Biochemist: The target is a bacterial protein of glycoside hydrolase family GH35, with this sequence: MGFSVHLNVQLKFYNLPMLKEVHLTSPLPTAQQAIEDRLHQRGFKIFAAIDQAAEAQNVGLALKPTVLLIFGSPKVGTMLMQEDDQVAFELPIKLLLVAEGDHTKALYP

The starting design is a 91-residue minibinder: SLSPEQMDQIFQEFVALVMAPDEDDDGEDAADLRDLMEWIVRTYRRLLRRLLRLFLRRVQAALAAGEGGGLTPGEQRRDIRALRRILRELQ

The two are predicted to dock like this:
């Protein structure tokens, strides 16, 4: 029996980078606000918060609450990218928030 | 493009961002949120080190080529020493 498309996709995922996980006790909206407050206190800007569950619902599919935060320092980021444009793959920083029931996990490289 | 004064100011802000301590927090998630903030700081520290290594290589290449850009060889060697010192402090 040959490999199916589903199996081939599973084998491709074996090469993805490992992500670290932080487990937060609060629900995703509360955890997101706490993270954004700390980012703001350090002078970071939130460039985007992408609601992946809302995008899934727009196409008629279900996904547990999932938000991609994209943030950084515009001045520092610009200075780095002016010197080495490959930095644009590393900045702005991305943090993935995924609901775990009434808790939240944060995923990052 | 940034002026030299703007670059110096942004560089100092970059160093301050990397070196700032986290604020204390006694919430239930405080330790885990602190770990997350430490990851962010480590990410920026790594990028700062990469920037400084790039500058170091540029000054070293200019010195070796006899291209001062308005700096004497002595001034270039002083900049190299200063950059190496900062890189050691950011390890």
């Amino acid at each position: 029996m040959g490999f199916s498309v589903h199996l081939n996709v599973q084998l491709k995922f074996y090469n993805l980078p490992m992500l670290k996980e932080v487990h937060l006790t609060s629900p995703l909206p509360t955890a997101q606000q706490a993270i954004e407050d700390r980012l703001h206190q350090r002078g970071f800007k939130i460039f985007a918060a992408i609601d992946q569950a809302a995008e899934a619902q727009n196409v008629g599919l279900a996904l547990k609450p999932t938000v991609l935060l994209i943030f950084g320092s515009p001045k520092v980021g610009t200075m780095l990218m002016q010197e080495d444009d490959q930095v644009a793959f590393e900045l702005p920083i991305k943090l993935l928030l995924v609901a775990e029931g009434d808790h939240t996990k944060a995923l990052y490289p | 493009s940034l002026s030299p004064e703007q670059m110096d100011q942004i560089f100092q802000e970059f160093v301050a961002l990397v070196m700032a301590p986290d604020e204390d927090d006694d919430g239930e998630d405080a330790a885990d949120l602190r770990d997350l903030m430490e990851w962010i700081v480590r990410t920026y520290r790594r990028l700062l080190r990469r920037l400084l290594r790039l500058f170091l290589r540029r000054v070293q290449a200019a010195l070796a080529a006899g291209e001062g850009g308005g700096l004497t060889p002595g001034e270039q060697r002083r900049d190299i020493r200063a950059l190496r010192r900062i890189l050691r402090e950011l390890q």

Where does it sit?

Structural biologist: Two of its helices and the loop between them cover a hydrophobic patch of target strands and helices, bordered by charged residues. All structures and binding outcomes here are computational predictions, and none has been measured.

Biochemist: Could Leu33Gln with Trp39Phe in the binder weaken the interaction?

Structural biologist: Yes, the pair is predicted to weaken it. In the binder's second helix, Leu33 rests against target Leu24 and Arg38, and Trp39 against target Ile93, Tyr108 and Pro109. This candidate cannot be placed reliably, so lost hydrophobic packing is only an inference, and neither replacement can be singled out. The start remains the parent, the design we build on.

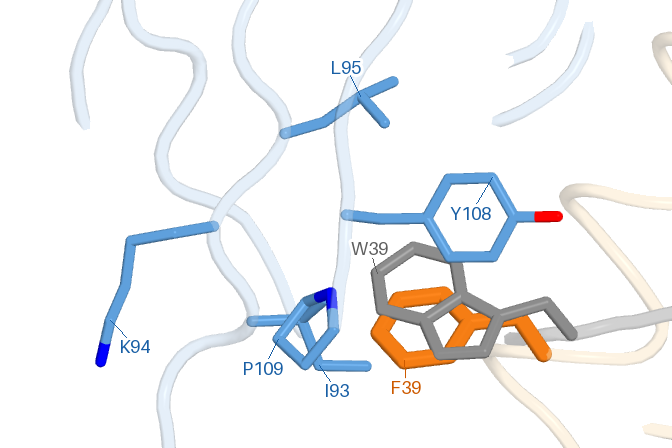
Trp39Phe near target Ile93, Tyr108 and Pro109, with the old side chain gray, the new one orange and target residues blue. Each close-up shows one of several predicted models, with close polar atoms joined by dashes; some don't hold up in repeat predictions, and the text doesn't count them.

Biochemist: Does Leu17Lys make the association less stable?

Structural biologist: No, the modelled association becomes far more stable, and this becomes the parent. In the first helix, leucine touches target Phe44 and makes a backbone hydrogen bond to target Arg42; lysine instead lies against that arginine. Binder Phe14 now reaches target Phe44, and binder Met7 reaches target Met79 and Glu83, although a salt bridge to target Lys75 goes. The benefit may come from this wider resettling, since two positive side chains offer no charge attraction.

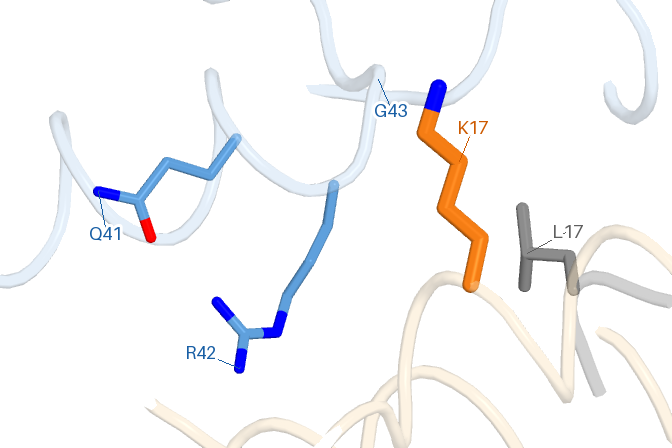
Leu17Lys near target Gln41, Arg42 and Gly43, with the old binder laid onto the new pose.

Biochemist: Rate Asp35Glu with Phe55Arg as positive, negative or null for predicted affinity.

Structural biologist: Positive, most likely, and both are carried forward. In the second helix, Asp35 has no lasting contact, whereas the longer glutamate reaches target Val22 and hydrogen-bonds to target Tyr108. Arg55 replaces a ring lying against target Glu83 with a salt bridge. Either or both could account for the gain.

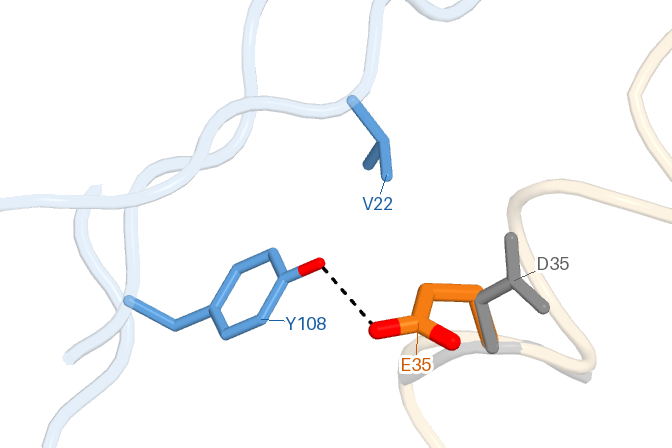
Asp35Glu beside target Val22 and Tyr108.

Biochemist: Does Asp32Ala reduce the binder's expected affinity?

Structural biologist: No, it leaves it about as is. Early in the second helix, either side chain touches target Val22, suggesting the carboxylate adds little. The parent stays.

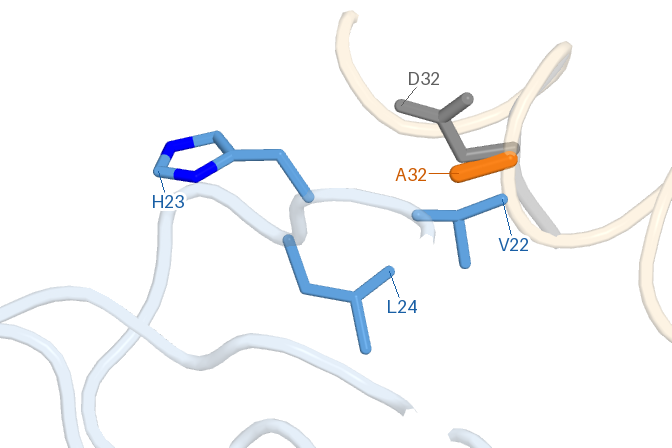
Asp32Ala beside target Val22, His23 and Leu24.

Biochemist: Could Lys17Arg weaken the interaction?

Structural biologist: Unlikely; it is predicted to stay similar. Both long, positive side chains lie against target Arg42, and the parent keeps lysine.

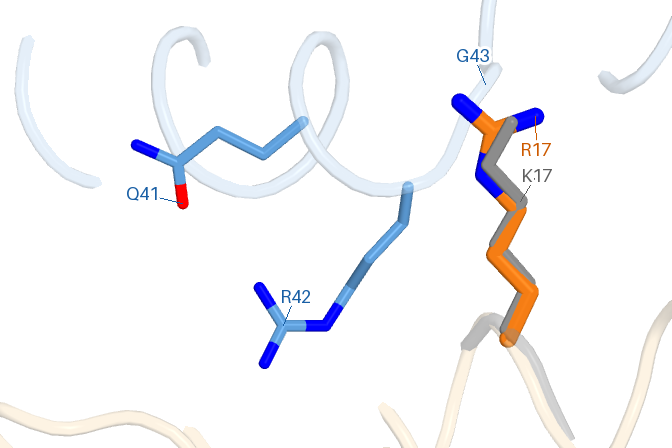
Lys17Arg near target Gln41, Arg42 and Gly43.

Biochemist: Do Ile10Leu and Glu28Asp make the association less stable?

Structural biologist: No, computed stability is about the same. In the first helix, Leu10 keeps isoleucine's contacts with target Lys75 and Met79 and adds Val76. In the binder's loop, the shorter Asp28 only grazes target Thr25, which glutamate rests against. Neither is kept.

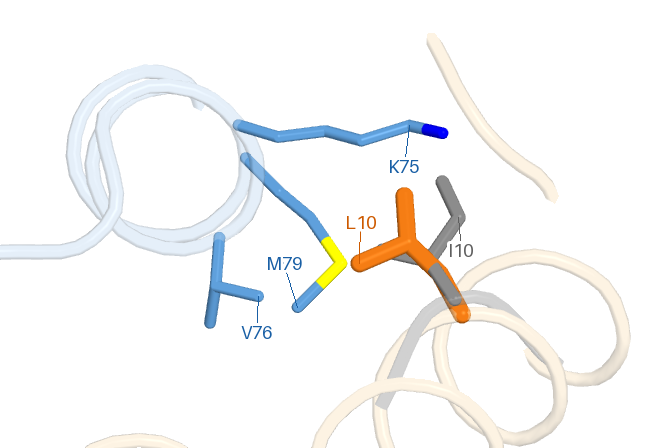
Ile10Leu beside target Lys75, Val76 and Met79.

Biochemist: How does Arg50Ser rate for predicted affinity?

Structural biologist: Null, most likely. Serine gives up this second-helix position's salt bridge to target Glu90 and finds no steady partner, so that bridge seems dispensable here. The parent is unchanged.

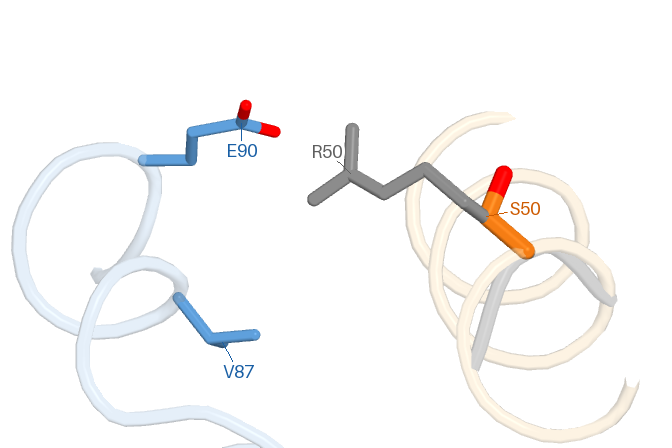
Arg50Ser near target Val87 and Glu90.

Biochemist: Does Leu51Val reduce the modelled affinity?

Structural biologist: No, it raises it, making this candidate the parent. In the second helix, leucine touches target Leu80, Glu83, Asp84 and Val87; valine keeps only the first two. Target Asp84 now pairs with binder Arg50 and touches binder Leu54, while binder Leu47 trades target Leu80 for Glu90. The smaller side chain may let its neighbours settle more comfortably.

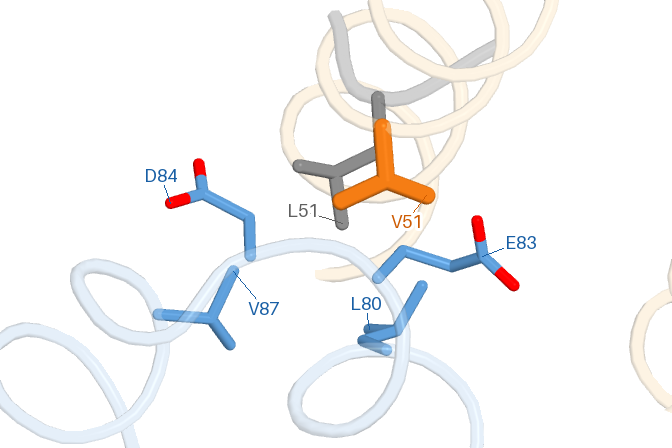
Leu51Val among target Leu80, Glu83, Asp84 and Val87.

Biochemist: Could Leu54Tyr weaken the interaction?

Structural biologist: Unlikely; the predicted strength is similar. Further along that helix, leucine leans on target Asp84, while tyrosine only brushes target Glu83 and Asp84. The larger ring brings no evident benefit and is not kept.

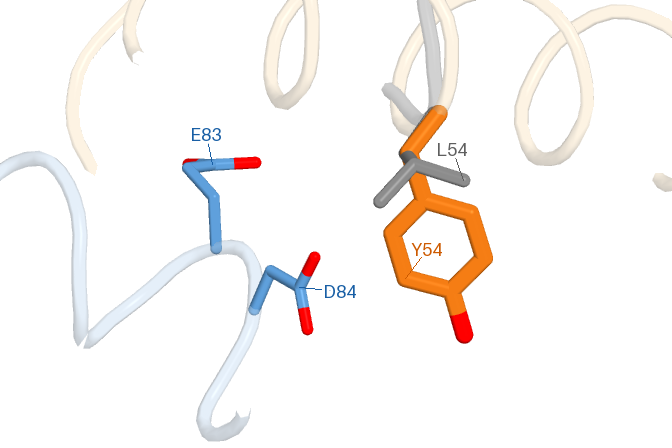
Leu54Tyr near target Glu83 and Asp84.

Biochemist: Does Arg46Trp make the association less stable?

Structural biologist: No, modelled stability is about the same. This second-helix position loses its salt bridge to target Glu90, and tryptophan makes no lasting contact. Binder Leu47 regains target Leu80, which might compensate. The parent stays.

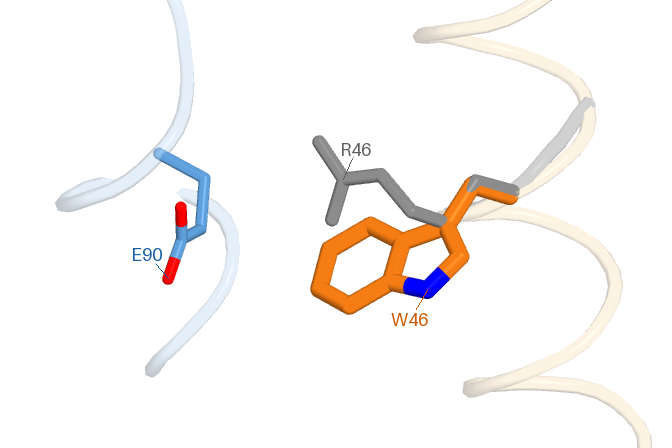
Arg46Trp near target Glu90.

Biochemist: Rate Leu36Arg for expected affinity.

Structural biologist: Negative, most likely, so leucine stays. From the second helix, it nestles among target Val22, Ile35, Leu95, Ala106 and Tyr108; arginine retains only Tyr108. Binder Glu28 and Asp29 also lose contacts around target Leu24 and Thr25, though binder Asp25 gains a salt bridge to target Arg38. This hydrophobic pocket probably accommodates a long, charged side chain poorly.

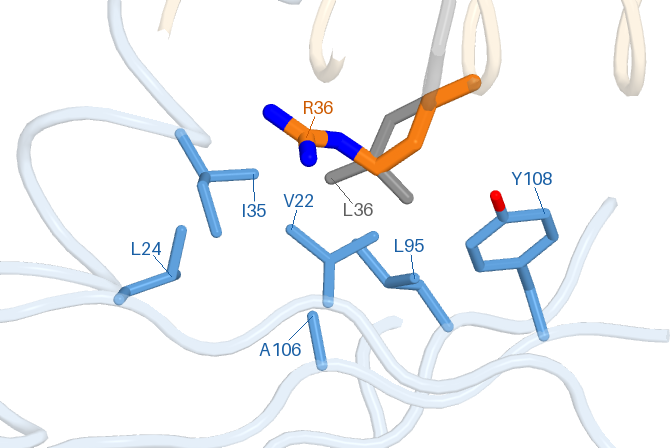
Leu36Arg with target Val22, Ile35, Leu95, Ala106 and Tyr108.

Biochemist: Do Asp32Ala and Leu48Tyr reduce the computed affinity?

Structural biologist: No, they leave it much as it is. Alanine still touches target Val22. In the second helix, Tyr48 keeps leucine's contact with target Leu80 and adds Met79, but binder Tyr44 loses target Leu80 and binder Met37 loses target Arg42. Packing seems merely redistributed, and neither replacement is kept.

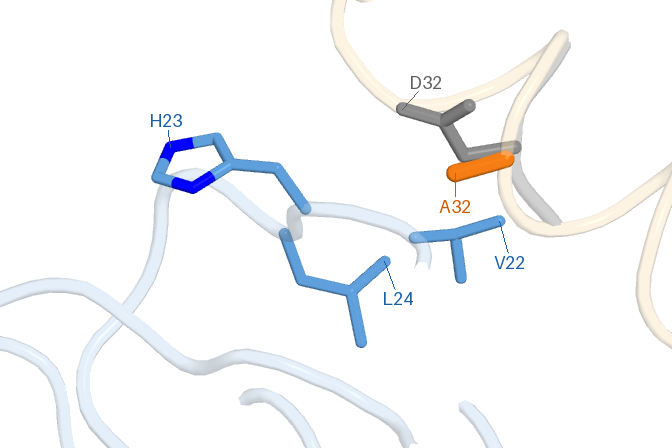
Asp32Ala near target Val22, His23 and Leu24.

Biochemist: Could Glu28Leu with Asp32Glu weaken the interaction?

Structural biologist: Unlikely; it is expected to stay similar. Leu28 rests on target Thr25 as glutamate does, so that contact seems not to need a charge. Glu32 keeps target Val22 and adds Leu24, which binder Leu33 loses. The parent stands.

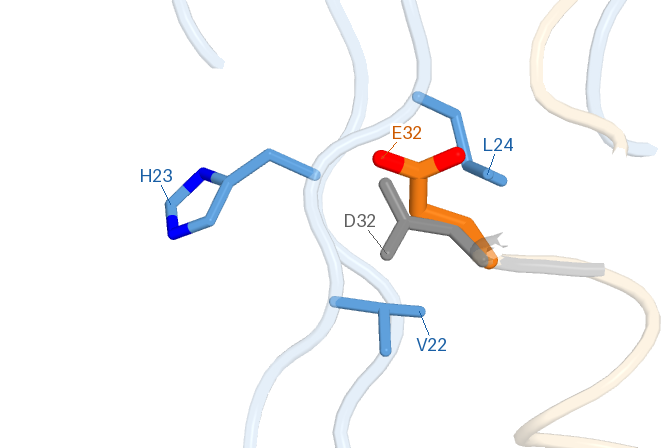
Asp32Glu beside target Val22, His23 and Leu24.

Biochemist: Does Arg58Asp make the association less stable?

Structural biologist: No, predicted stability is about the same. Late in the second helix, arginine makes a salt bridge with target Glu83 and a hydrogen bond to its backbone; aspartate makes neither. Binder Arg55 may suffice as that glutamate's partner. The parent keeps Arg58.

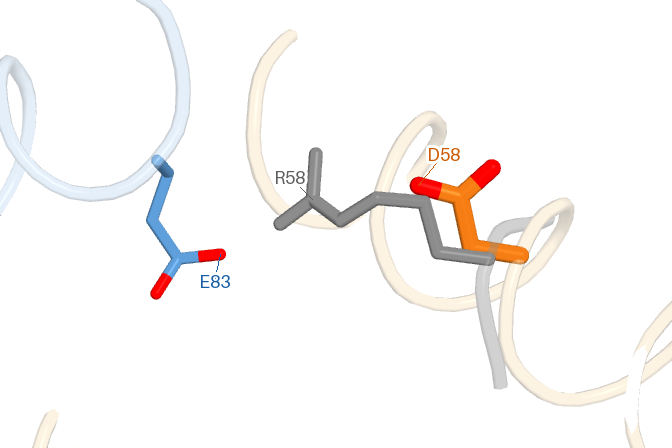
Arg58Asp near target Glu83.

Biochemist: Is Leu47Tyr positive, negative or null for modelled affinity?

Structural biologist: Null, most likely. Tyrosine preserves this second-helix position's packing against target Glu90 and Leu91 and hydrogen-bonds to Glu90, but binder Arg46 loses its salt bridge there. The effects may cancel, and leucine stays.

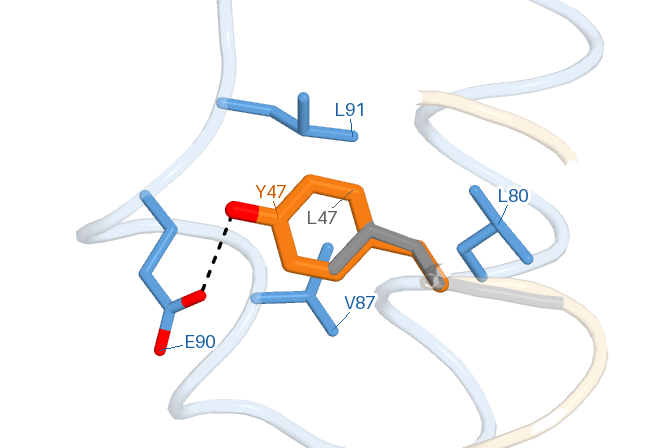
Leu47Tyr with target Leu80, Val87, Glu90 and Leu91.

Biochemist: Does Asp32Pro reduce the predicted affinity?

Structural biologist: No, it leaves it about level. Proline keeps the contact with target Val22 and adds Leu24. It often disrupts helices, but may be tolerated this near the start of one. The parent is unchanged.

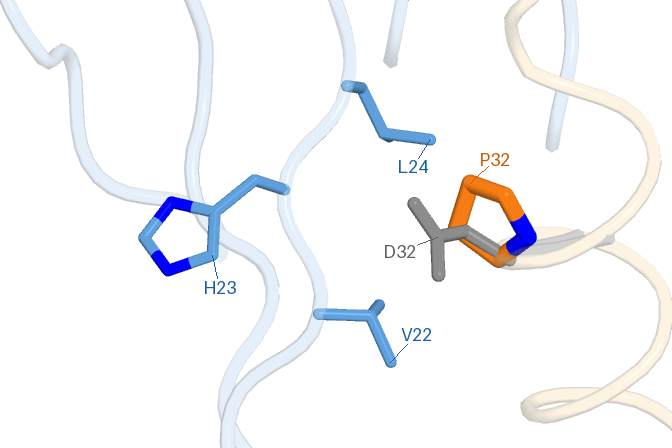
Asp32Pro beside target Val22, His23 and Leu24.

Biochemist: Could Lys17Arg and Asp32Ala together weaken the interaction?

Structural biologist: Unlikely; it is predicted to stay similar, as with each alone. They preserve the contacts with target Arg42 and Val22 respectively, although binder Met37 slips off that arginine. Neither is carried forward.

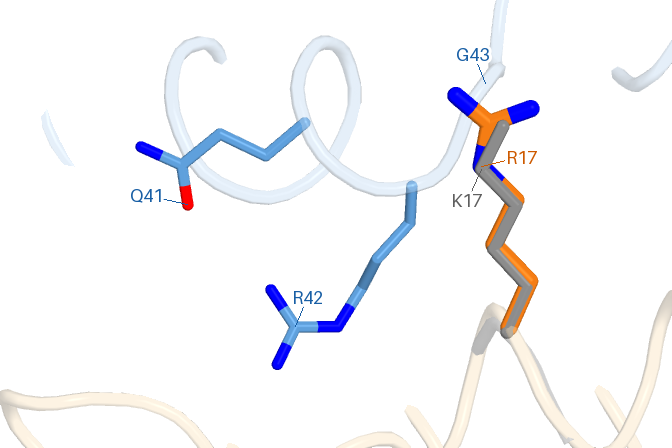
Lys17Arg beside target Gln41, Arg42 and Gly43.

Biochemist: Do Val18Asp and Asp22Tyr make the association less stable?

Structural biologist: Yes, the modelled association becomes less stable, so the parent stays. In the first helix, Val18 touches target Phe44 and makes a backbone hydrogen bond to target Arg42; aspartate trades these for packing and a salt bridge with that arginine. In the loop, Asp22 pairs with target Arg38 and Arg42, whereas tyrosine only leans on Arg38. Binder Ala20 also loses its backbone hydrogen bond to target Arg42. Lost hydrophobic cover or lost charge pairing could be responsible; this candidate cannot separate them.

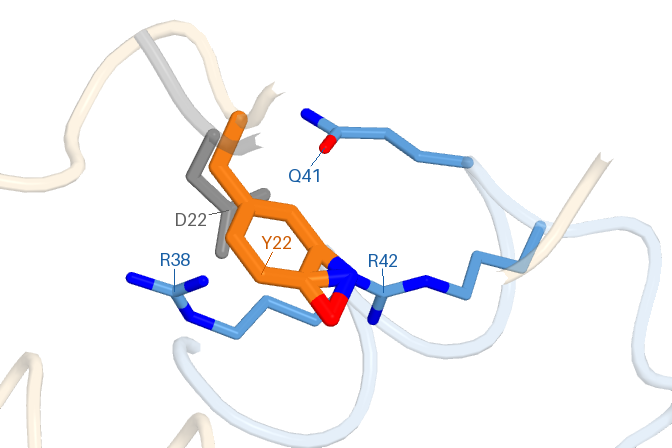
Asp22Tyr near target Arg38, Gln41 and Arg42.

Biochemist: Rate the binder's Arg42Ile for predicted affinity.

Structural biologist: Null, most likely. This second-helix arginine sits near the similarly charged target Lys20, while isoleucine has no steady contact. Any repulsion relieved is probably small, and the parent stays.

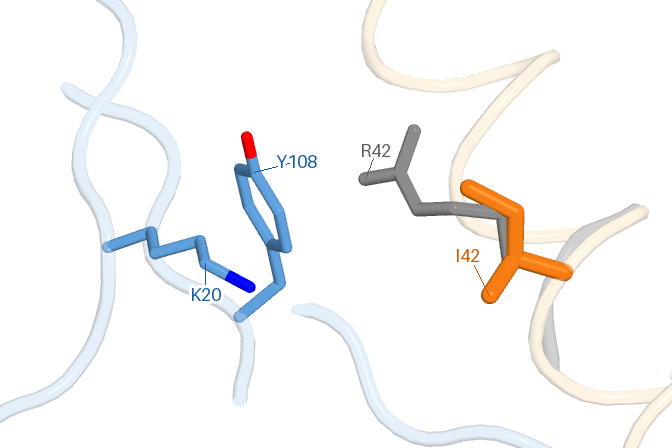
Binder Arg42Ile near target Lys20 and Tyr108.

Biochemist: Which candidate comes out best overall?

Structural biologist: The one carrying Leu17Lys, Asp35Glu, Leu51Val and Phe55Arg, with a confidently modelled interface and far better predicted binding than the start: SLSPEQMDQIFQEFVAKVMAPDEDDDGEDAADLRELMEWIVRTYRRLLRRVLRLRLRRVQAALAAGEGGGLTPGEQRRDIRALRRILRELQ

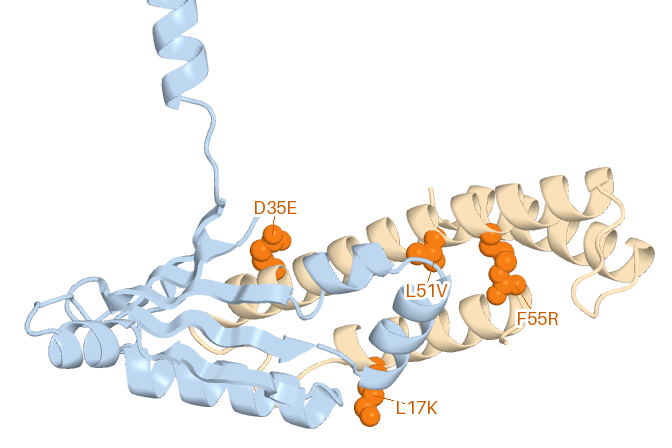
The final complex, with the target pale blue, the binder pale orange and side chains that differ from the start as orange spheres.

Biochemist: What does this target want from a binder?

Structural biologist: The predictions favor a hydrophobic centre, with binder Leu36 in its pocket and Leu33 and Trp39 retained together. Binder Phe14, Ile40 and Tyr44 also cover the patch, though no replacement tests them. Elsewhere on the binder, they favor lysine or arginine over leucine at 17, the smaller valine at 51, and Glu35 together with Arg55, facing target Tyr108 and Glu83.

Binder position 32 tolerates varied side chains, and the salt bridges from 46, 50 and 58 each appear dispensable when removed singly. Larger aromatics at 47, 48 or 54 bring no evident gain. The predictions argue against putting arginine at 36, or jointly giving up Val18 and the acidic Asp22, which face target Phe44, Arg38 and Arg42.